User: The target is a helix-turn-helix domain-containing protein from Actinomycetes, and the site spans several helices and nearby loops.

Target sequence: MAYRHRPKYDDSVTDRLIGARAQYDREVAEHEERVAKTRRDWSAELASAIESGMSYEEIVQLVNVSHSSVARAMREFRKNAPTN

Starting antibody Fv: VH: DVQLQESGPSLVKPSQTLSLTCSVTGDYIRRSAWSWIRKFPGNRLEYMGYVNYDGSTYYNPSLKSRISITRDTSKNQYYLDLNSVTTEDTATYYCANILLDYWGQGTLVTVSA VL: DIVLTQSPATLSVTPGNSVSLSCRASQSVYEFLHWYQQKSHESPRLLIKFADELESGIPSRFSGSGSGTDFTLSINSVETEDFGMYFCQQRWTYPLTFGGGTKLEIK

How should I read the comparisons?

Model: Every structure and effect here is predicted, with no measured binding data involved. Each design is compared with the working design, initially the starting Fv. Antibody residues carry HC or LC, for heavy or light chain, numbered sequentially along each; unprefixed residues are the target's.

User: LC Arg91, in CDR-L3, rests against Tyr56. Does LC R91K leave binding unchanged?

Model: Yes, essentially unchanged in the prediction, so the working design stays. Lysine also reaches Tyr56, suggesting arginine's guanidinium group is dispensable.

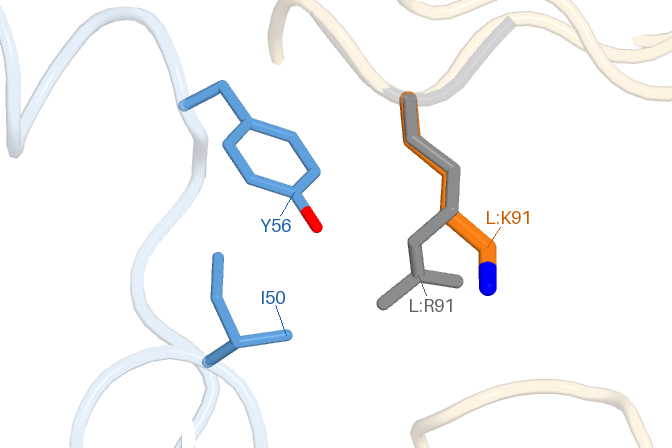
LC R91K near Ile50 and Tyr56, with the old side chain gray, the new one orange and target residues blue. Here and below, any dashes link polar atoms that lie close in one sampled model; some don't hold up in repeat predictions, and the text doesn't count them.

User: LC Glu31 hydrogen-bonds to His67, LC Glu53 salt-bridges Arg75, and LC Trp92 lies against Tyr56, Glu57 and Val60. True or false: LC E31S, E53D and W92T together would outperform the working design.

Model: False, they are predicted to underperform and are dropped. No reliable pose emerges. All three side chains shrink and may fall short of their partners.

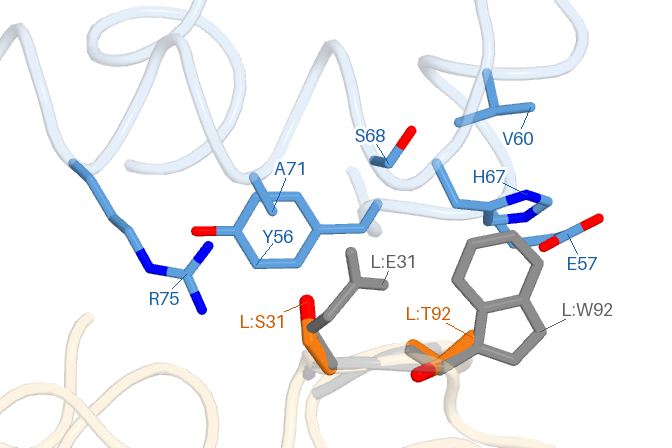
LC W92T and E31S with Tyr56, Glu57, Val60, His67 and Ala71.

User: LC Phe32 contacts Tyr56, His67, Val70 and Ala71, while framework LC Lys49 sits by the similarly charged Arg78. Rate LC F32W, K49E and W92H as positive, negative or null for affinity.

Model: Strongly negative, most likely, so they are discarded. The complex cannot be placed confidently. Crowding at LC 32 or lost tryptophan surface at LC 92 could outweigh any charge benefit.

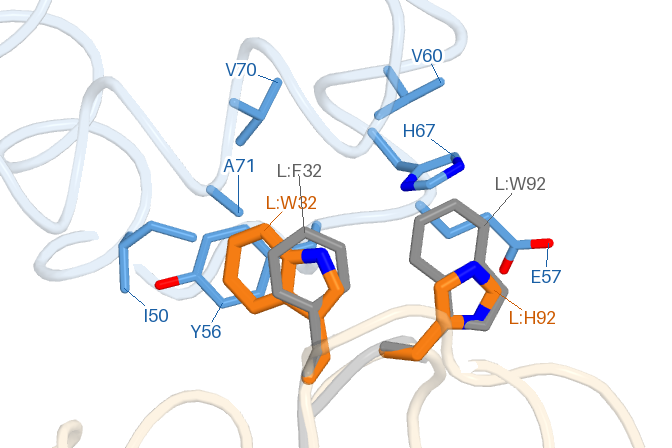
LC F32W and W92H laid onto the earlier pose, near Tyr56, Glu57, Val60 and His67.

User: HC Tyr28 has no stable target contact, and LC Glu53 pairs with Arg75. Any binding penalty from HC Y28S with LC E53F?

Model: None; it's a predicted bonus, and this becomes the working design. LC Phe53 lies against Arg75, HC Ser28 makes no lasting contact, and HC Ser32 now meets Glu51. An aromatic face may suit arginine, though neither mutation is tested alone.

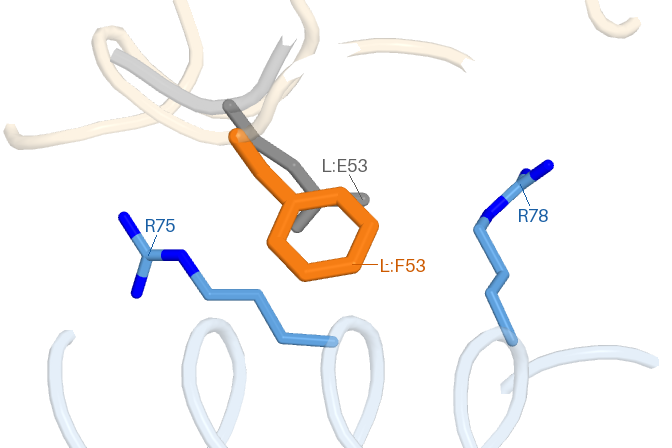
LC E53F with Arg75 and Arg78.

User: HC Ile98 touches Glu51, and LC Trp92 adds backbone hydrogen bonds with Tyr56 and Glu57 to its packing. Do HC I98F and LC W92F leave binding unchanged?

Model: No, predicted binding drops sharply, and the pair is rejected. Without a trustworthy pose, I can only suggest that phenylalanine is too bulky at HC 98 or too small at LC 92.

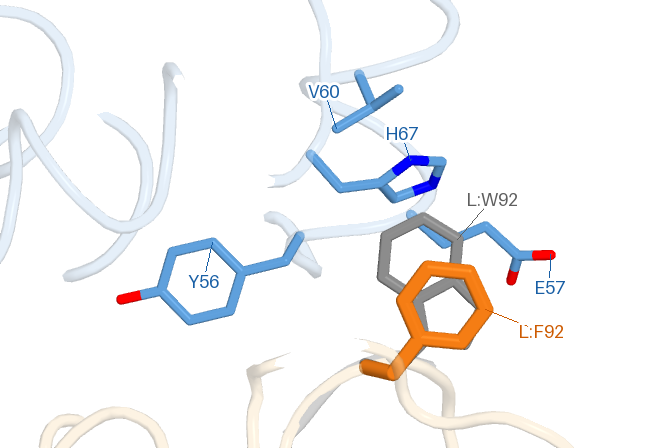
LC W92F with Tyr56, Glu57, Val60 and His67.

User: LC Phe50 contacts Tyr56, Met74 and Arg75, near LC Phe32's patch. True or false: LC F32L with F50M would outperform the working design.

Model: False, it is expected to underperform and is set aside. LC Leu32 retains only Tyr56, LC Met50 loses Tyr56, and LC Phe53 leaves Arg75. The rings probably cover this helical surface more fully than aliphatic chains do.

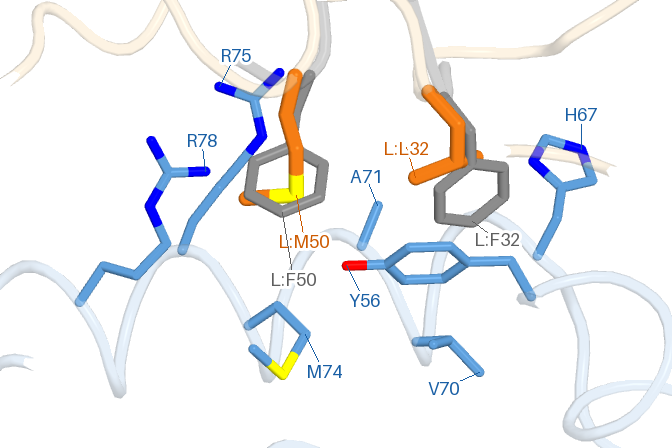
LC F50M and F32L with Tyr56, His67, Val70, Ala71, Met74 and Arg75.

User: HC Tyr50 rests on Gly53 and hydrogen-bonds to its backbone; LC Asp52 salt-bridges Arg75. How do HC Y50Q and LC D52T rate for affinity?

Model: Null, most likely, and the working design stays. HC Gln50 only grazes Gly53, and LC Thr52 loses Arg75. A backbone hydrogen bond to Glu51 shifts from HC Ala33 to HC Tyr53, so rearrangement may compensate.

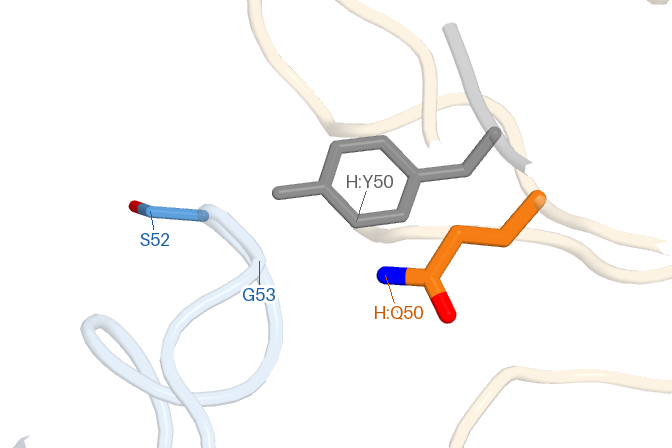
HC Y50Q with Ser52 and Gly53.

User: LC Tyr94 touches Gly53 and Ser55 and hydrogen-bonds to the Gly53 backbone, while LC Trp92 spans Tyr56, Glu57 and Val60. Any penalty from LC W92M with Y94H?

Model: Yes, a predicted penalty, so neither is kept. LC His94 preserves the hydrogen bond, but LC Met92 gives up Tyr56 and Val60, touching Glu57 and His67 instead. LC Glu31 also loses its bond to His67. Methionine probably cannot replace the broad indole ring.

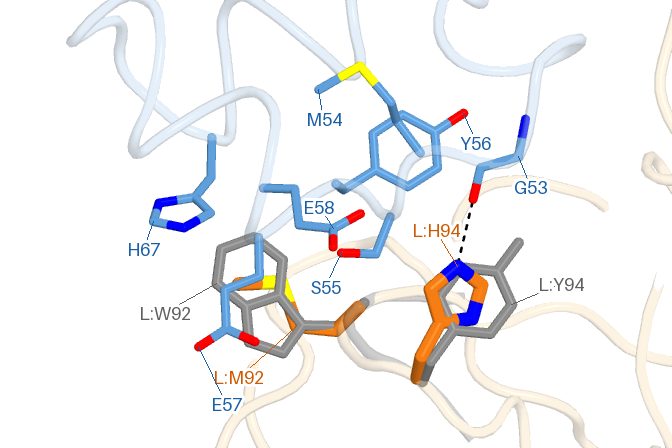
LC W92M and Y94H with Gly53, Ser55, Tyr56, Glu57 and His67.

User: HC Ser32 touches Glu51, HC Ala33 bonds to it backbone to backbone, and LC Arg91 meets Tyr56. Do HC S32W, HC A33G and LC R91K leave binding unchanged?

Model: No, modelled binding falls steeply, and they are abandoned. No dependable pose results. Since LC R91K was neutral alone, tryptophan's bulk or glycine's flexibility in CDR-H1 is the likelier cause.

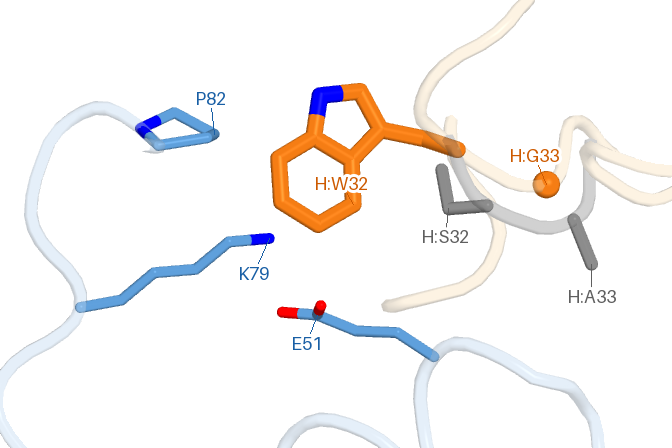
HC S32W and A33G with Glu51, Lys79 and Pro82.

User: HC Tyr53, in CDR-H2, leans on Ser52. True or false: HC Y53Q would outperform the working design.

Model: True, by prediction, and it becomes the working design. HC Gln53 keeps the contact and adds a hydrogen bond to Ser52. A flexible amide probably suits this small polar partner better than a ring does.

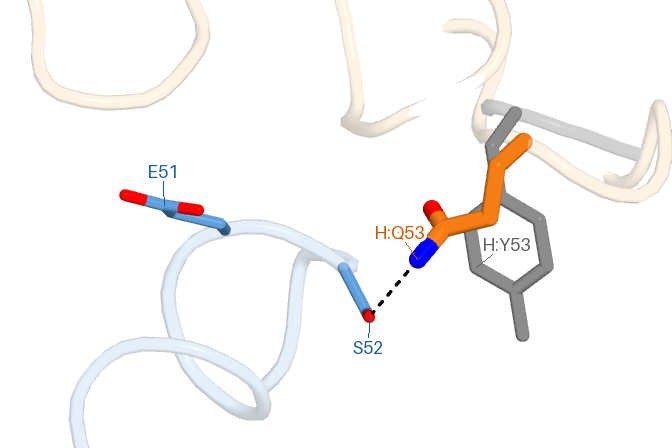
HC Y53Q with Glu51 and Ser52.

User: HC Ser32 contacts Glu51, and HC Leu99 contacts Ile50 and Glu51. Rate HC S32I with L99T for affinity.

Model: Positive, most likely, and both carry forward. HC Ile32 sits against Glu51, HC Thr99 only brushes Ile50, and HC Arg31 gains a salt bridge with Glu51. That charge pairing may explain the gain, though either mutation could enable it.

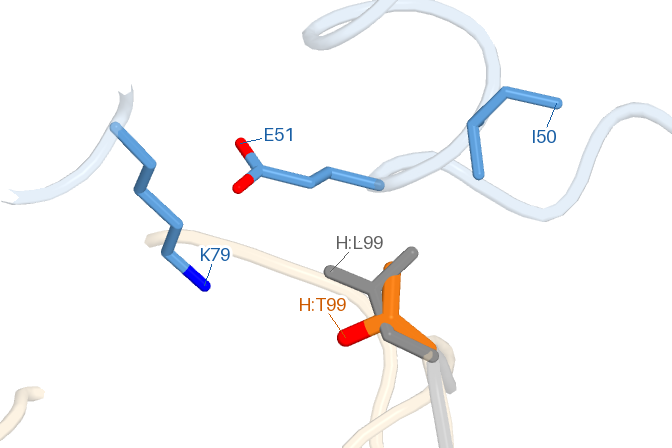
HC L99T with Ile50, Glu51 and Lys79.

User: HC Gln53 bonds to Ser52, HC Ile98 touches Glu51 and Gly53, and LC Phe53 lies along Arg75 and Arg78. Any penalty from HC Q53S, HC I98G and LC F53E?

Model: Yes, a computed penalty, so the working design stands. HC Ser53 loses Ser52, HC Gly98 hardly reaches Glu51, and HC Tyr50 loses its bond to Gly53. LC Glu53 salt-bridges Arg78, apparently too little to offset those losses.

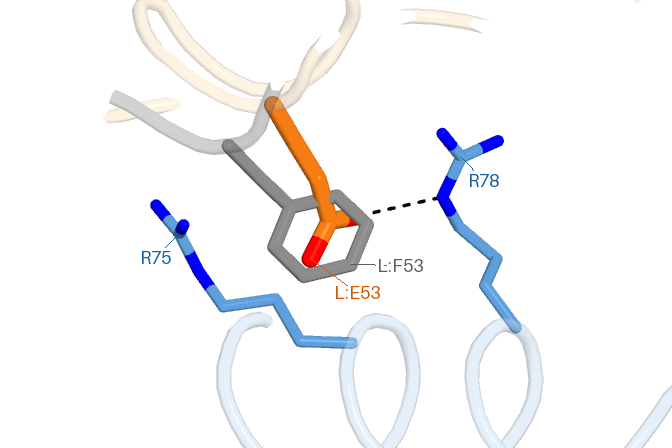
LC F53E with Arg75 and Arg78.

User: HC Ile29 has no persistent target contact, HC Asn52 skims Ser52, and LC Arg91 meets Tyr56. Do HC I29V, HC N52R and LC R91A leave binding unchanged?

Model: No, predicted binding goes up, making this the working design. The HC replacements add no direct contacts, and LC Ala91 still touches Tyr56. LC Trp92 regains a backbone bond with Tyr56 and LC Glu55 salt-bridges Arg78, although LC Tyr94 leaves Gly53. Alanine may let the loop settle, but its contribution isn't isolated.

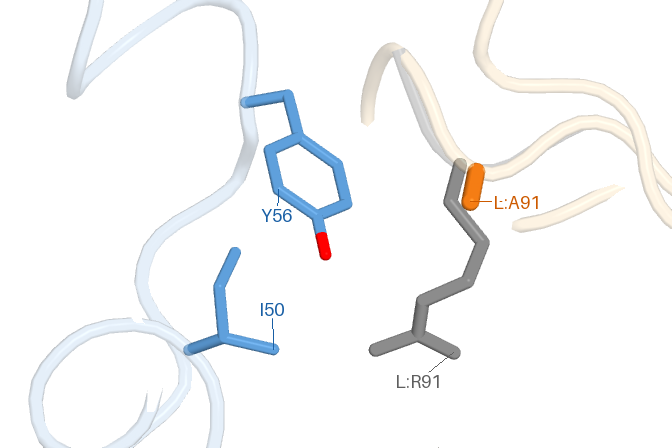
LC R91A with Ile50 and Tyr56.

User: HC Tyr50 still rests on Gly53 and bonds to its backbone. True or false: HC Y50R would outperform the working design.

Model: False, the two are predicted to roughly tie, so tyrosine stays. HC Arg50 keeps the hydrogen bond without the packing, and LC Tyr94 returns to Gly53. As with glutamine here, neighbors seem able to compensate.

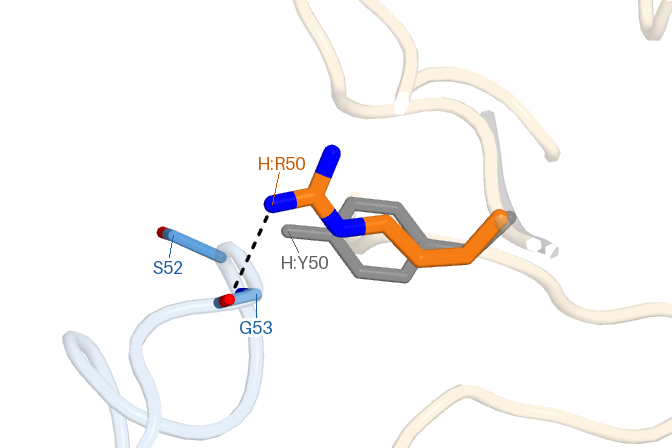
HC Y50R with Ser52 and Gly53.

User: LC Glu31 hydrogen-bonds to His67 and touches Ala71. How does LC E31I rate for affinity?

Model: Negative, most likely, so glutamate stays. LC Ile31 keeps Ala71 but cannot hydrogen-bond to His67, the probable cause. LC Phe32 also loses Ala71, and LC Phe53 loses Arg78 and Lys79.

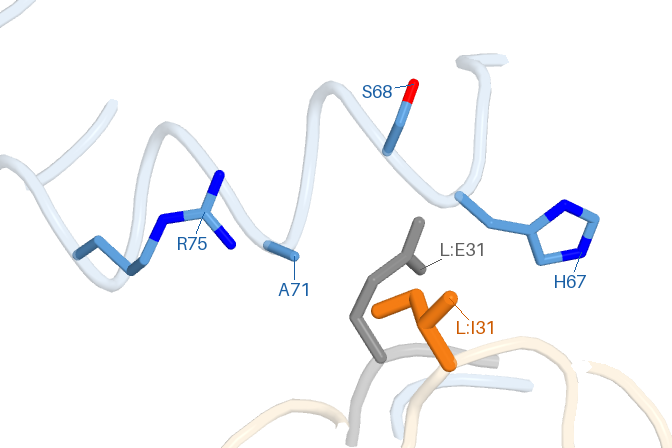
LC E31I with His67, Ser68, Ala71 and Arg75.

User: Which design is best overall?

Model: The one carrying HC Y28S, I29V, S32I, N52R, Y53Q and L99T with LC E53F and R91A. Its predicted binding is far better than the start's, with moderate confidence in the interface.

Final sequences: VH: DVQLQESGPSLVKPSQTLSLTCSVTGDSVRRIAWSWIRKFPGNRLEYMGYVRQDGSTYYNPSLKSRISITRDTSKNQYYLDLNSVTTEDTATYYCANITLDYWGQGTLVTVSA VL: DIVLTQSPATLSVTPGNSVSLSCRASQSVYEFLHWYQQKSHESPRLLIKFADFLESGIPSRFSGSGSGTDFTLSINSVETEDFGMYFCQQAWTYPLTFGGGTKLEIK

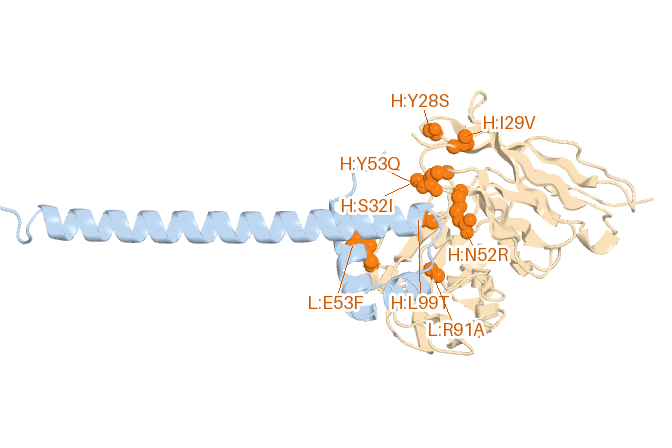
The final complex, target pale blue and antibody pale orange, with side chains that differ from the start as orange spheres.

User: What does this target want from a binder?

Model: The predictions favor aromatic cover around Tyr56, supplied by LC Phe32, LC Phe50 and LC Trp92. Every design replacing one of these fares worse, though always with other mutations present. His67 favors a hydrogen-bonding partner such as LC Glu31, and Ser52 an amide such as HC Gln53.

Around Glu51, the favored arrangement combines HC Arg31's salt bridge, HC Ala33's backbone bond and isoleucines at HC 32 and 98. Arg75 and Arg78 accommodate LC Phe53 with acidic residues nearby. HC 50 and LC 91 tolerate varied side chains.

The predictions argue against shrinking the LC aromatics or making LC 31 nonpolar and, less certainly, against large rings or glycine at the HC positions facing Glu51.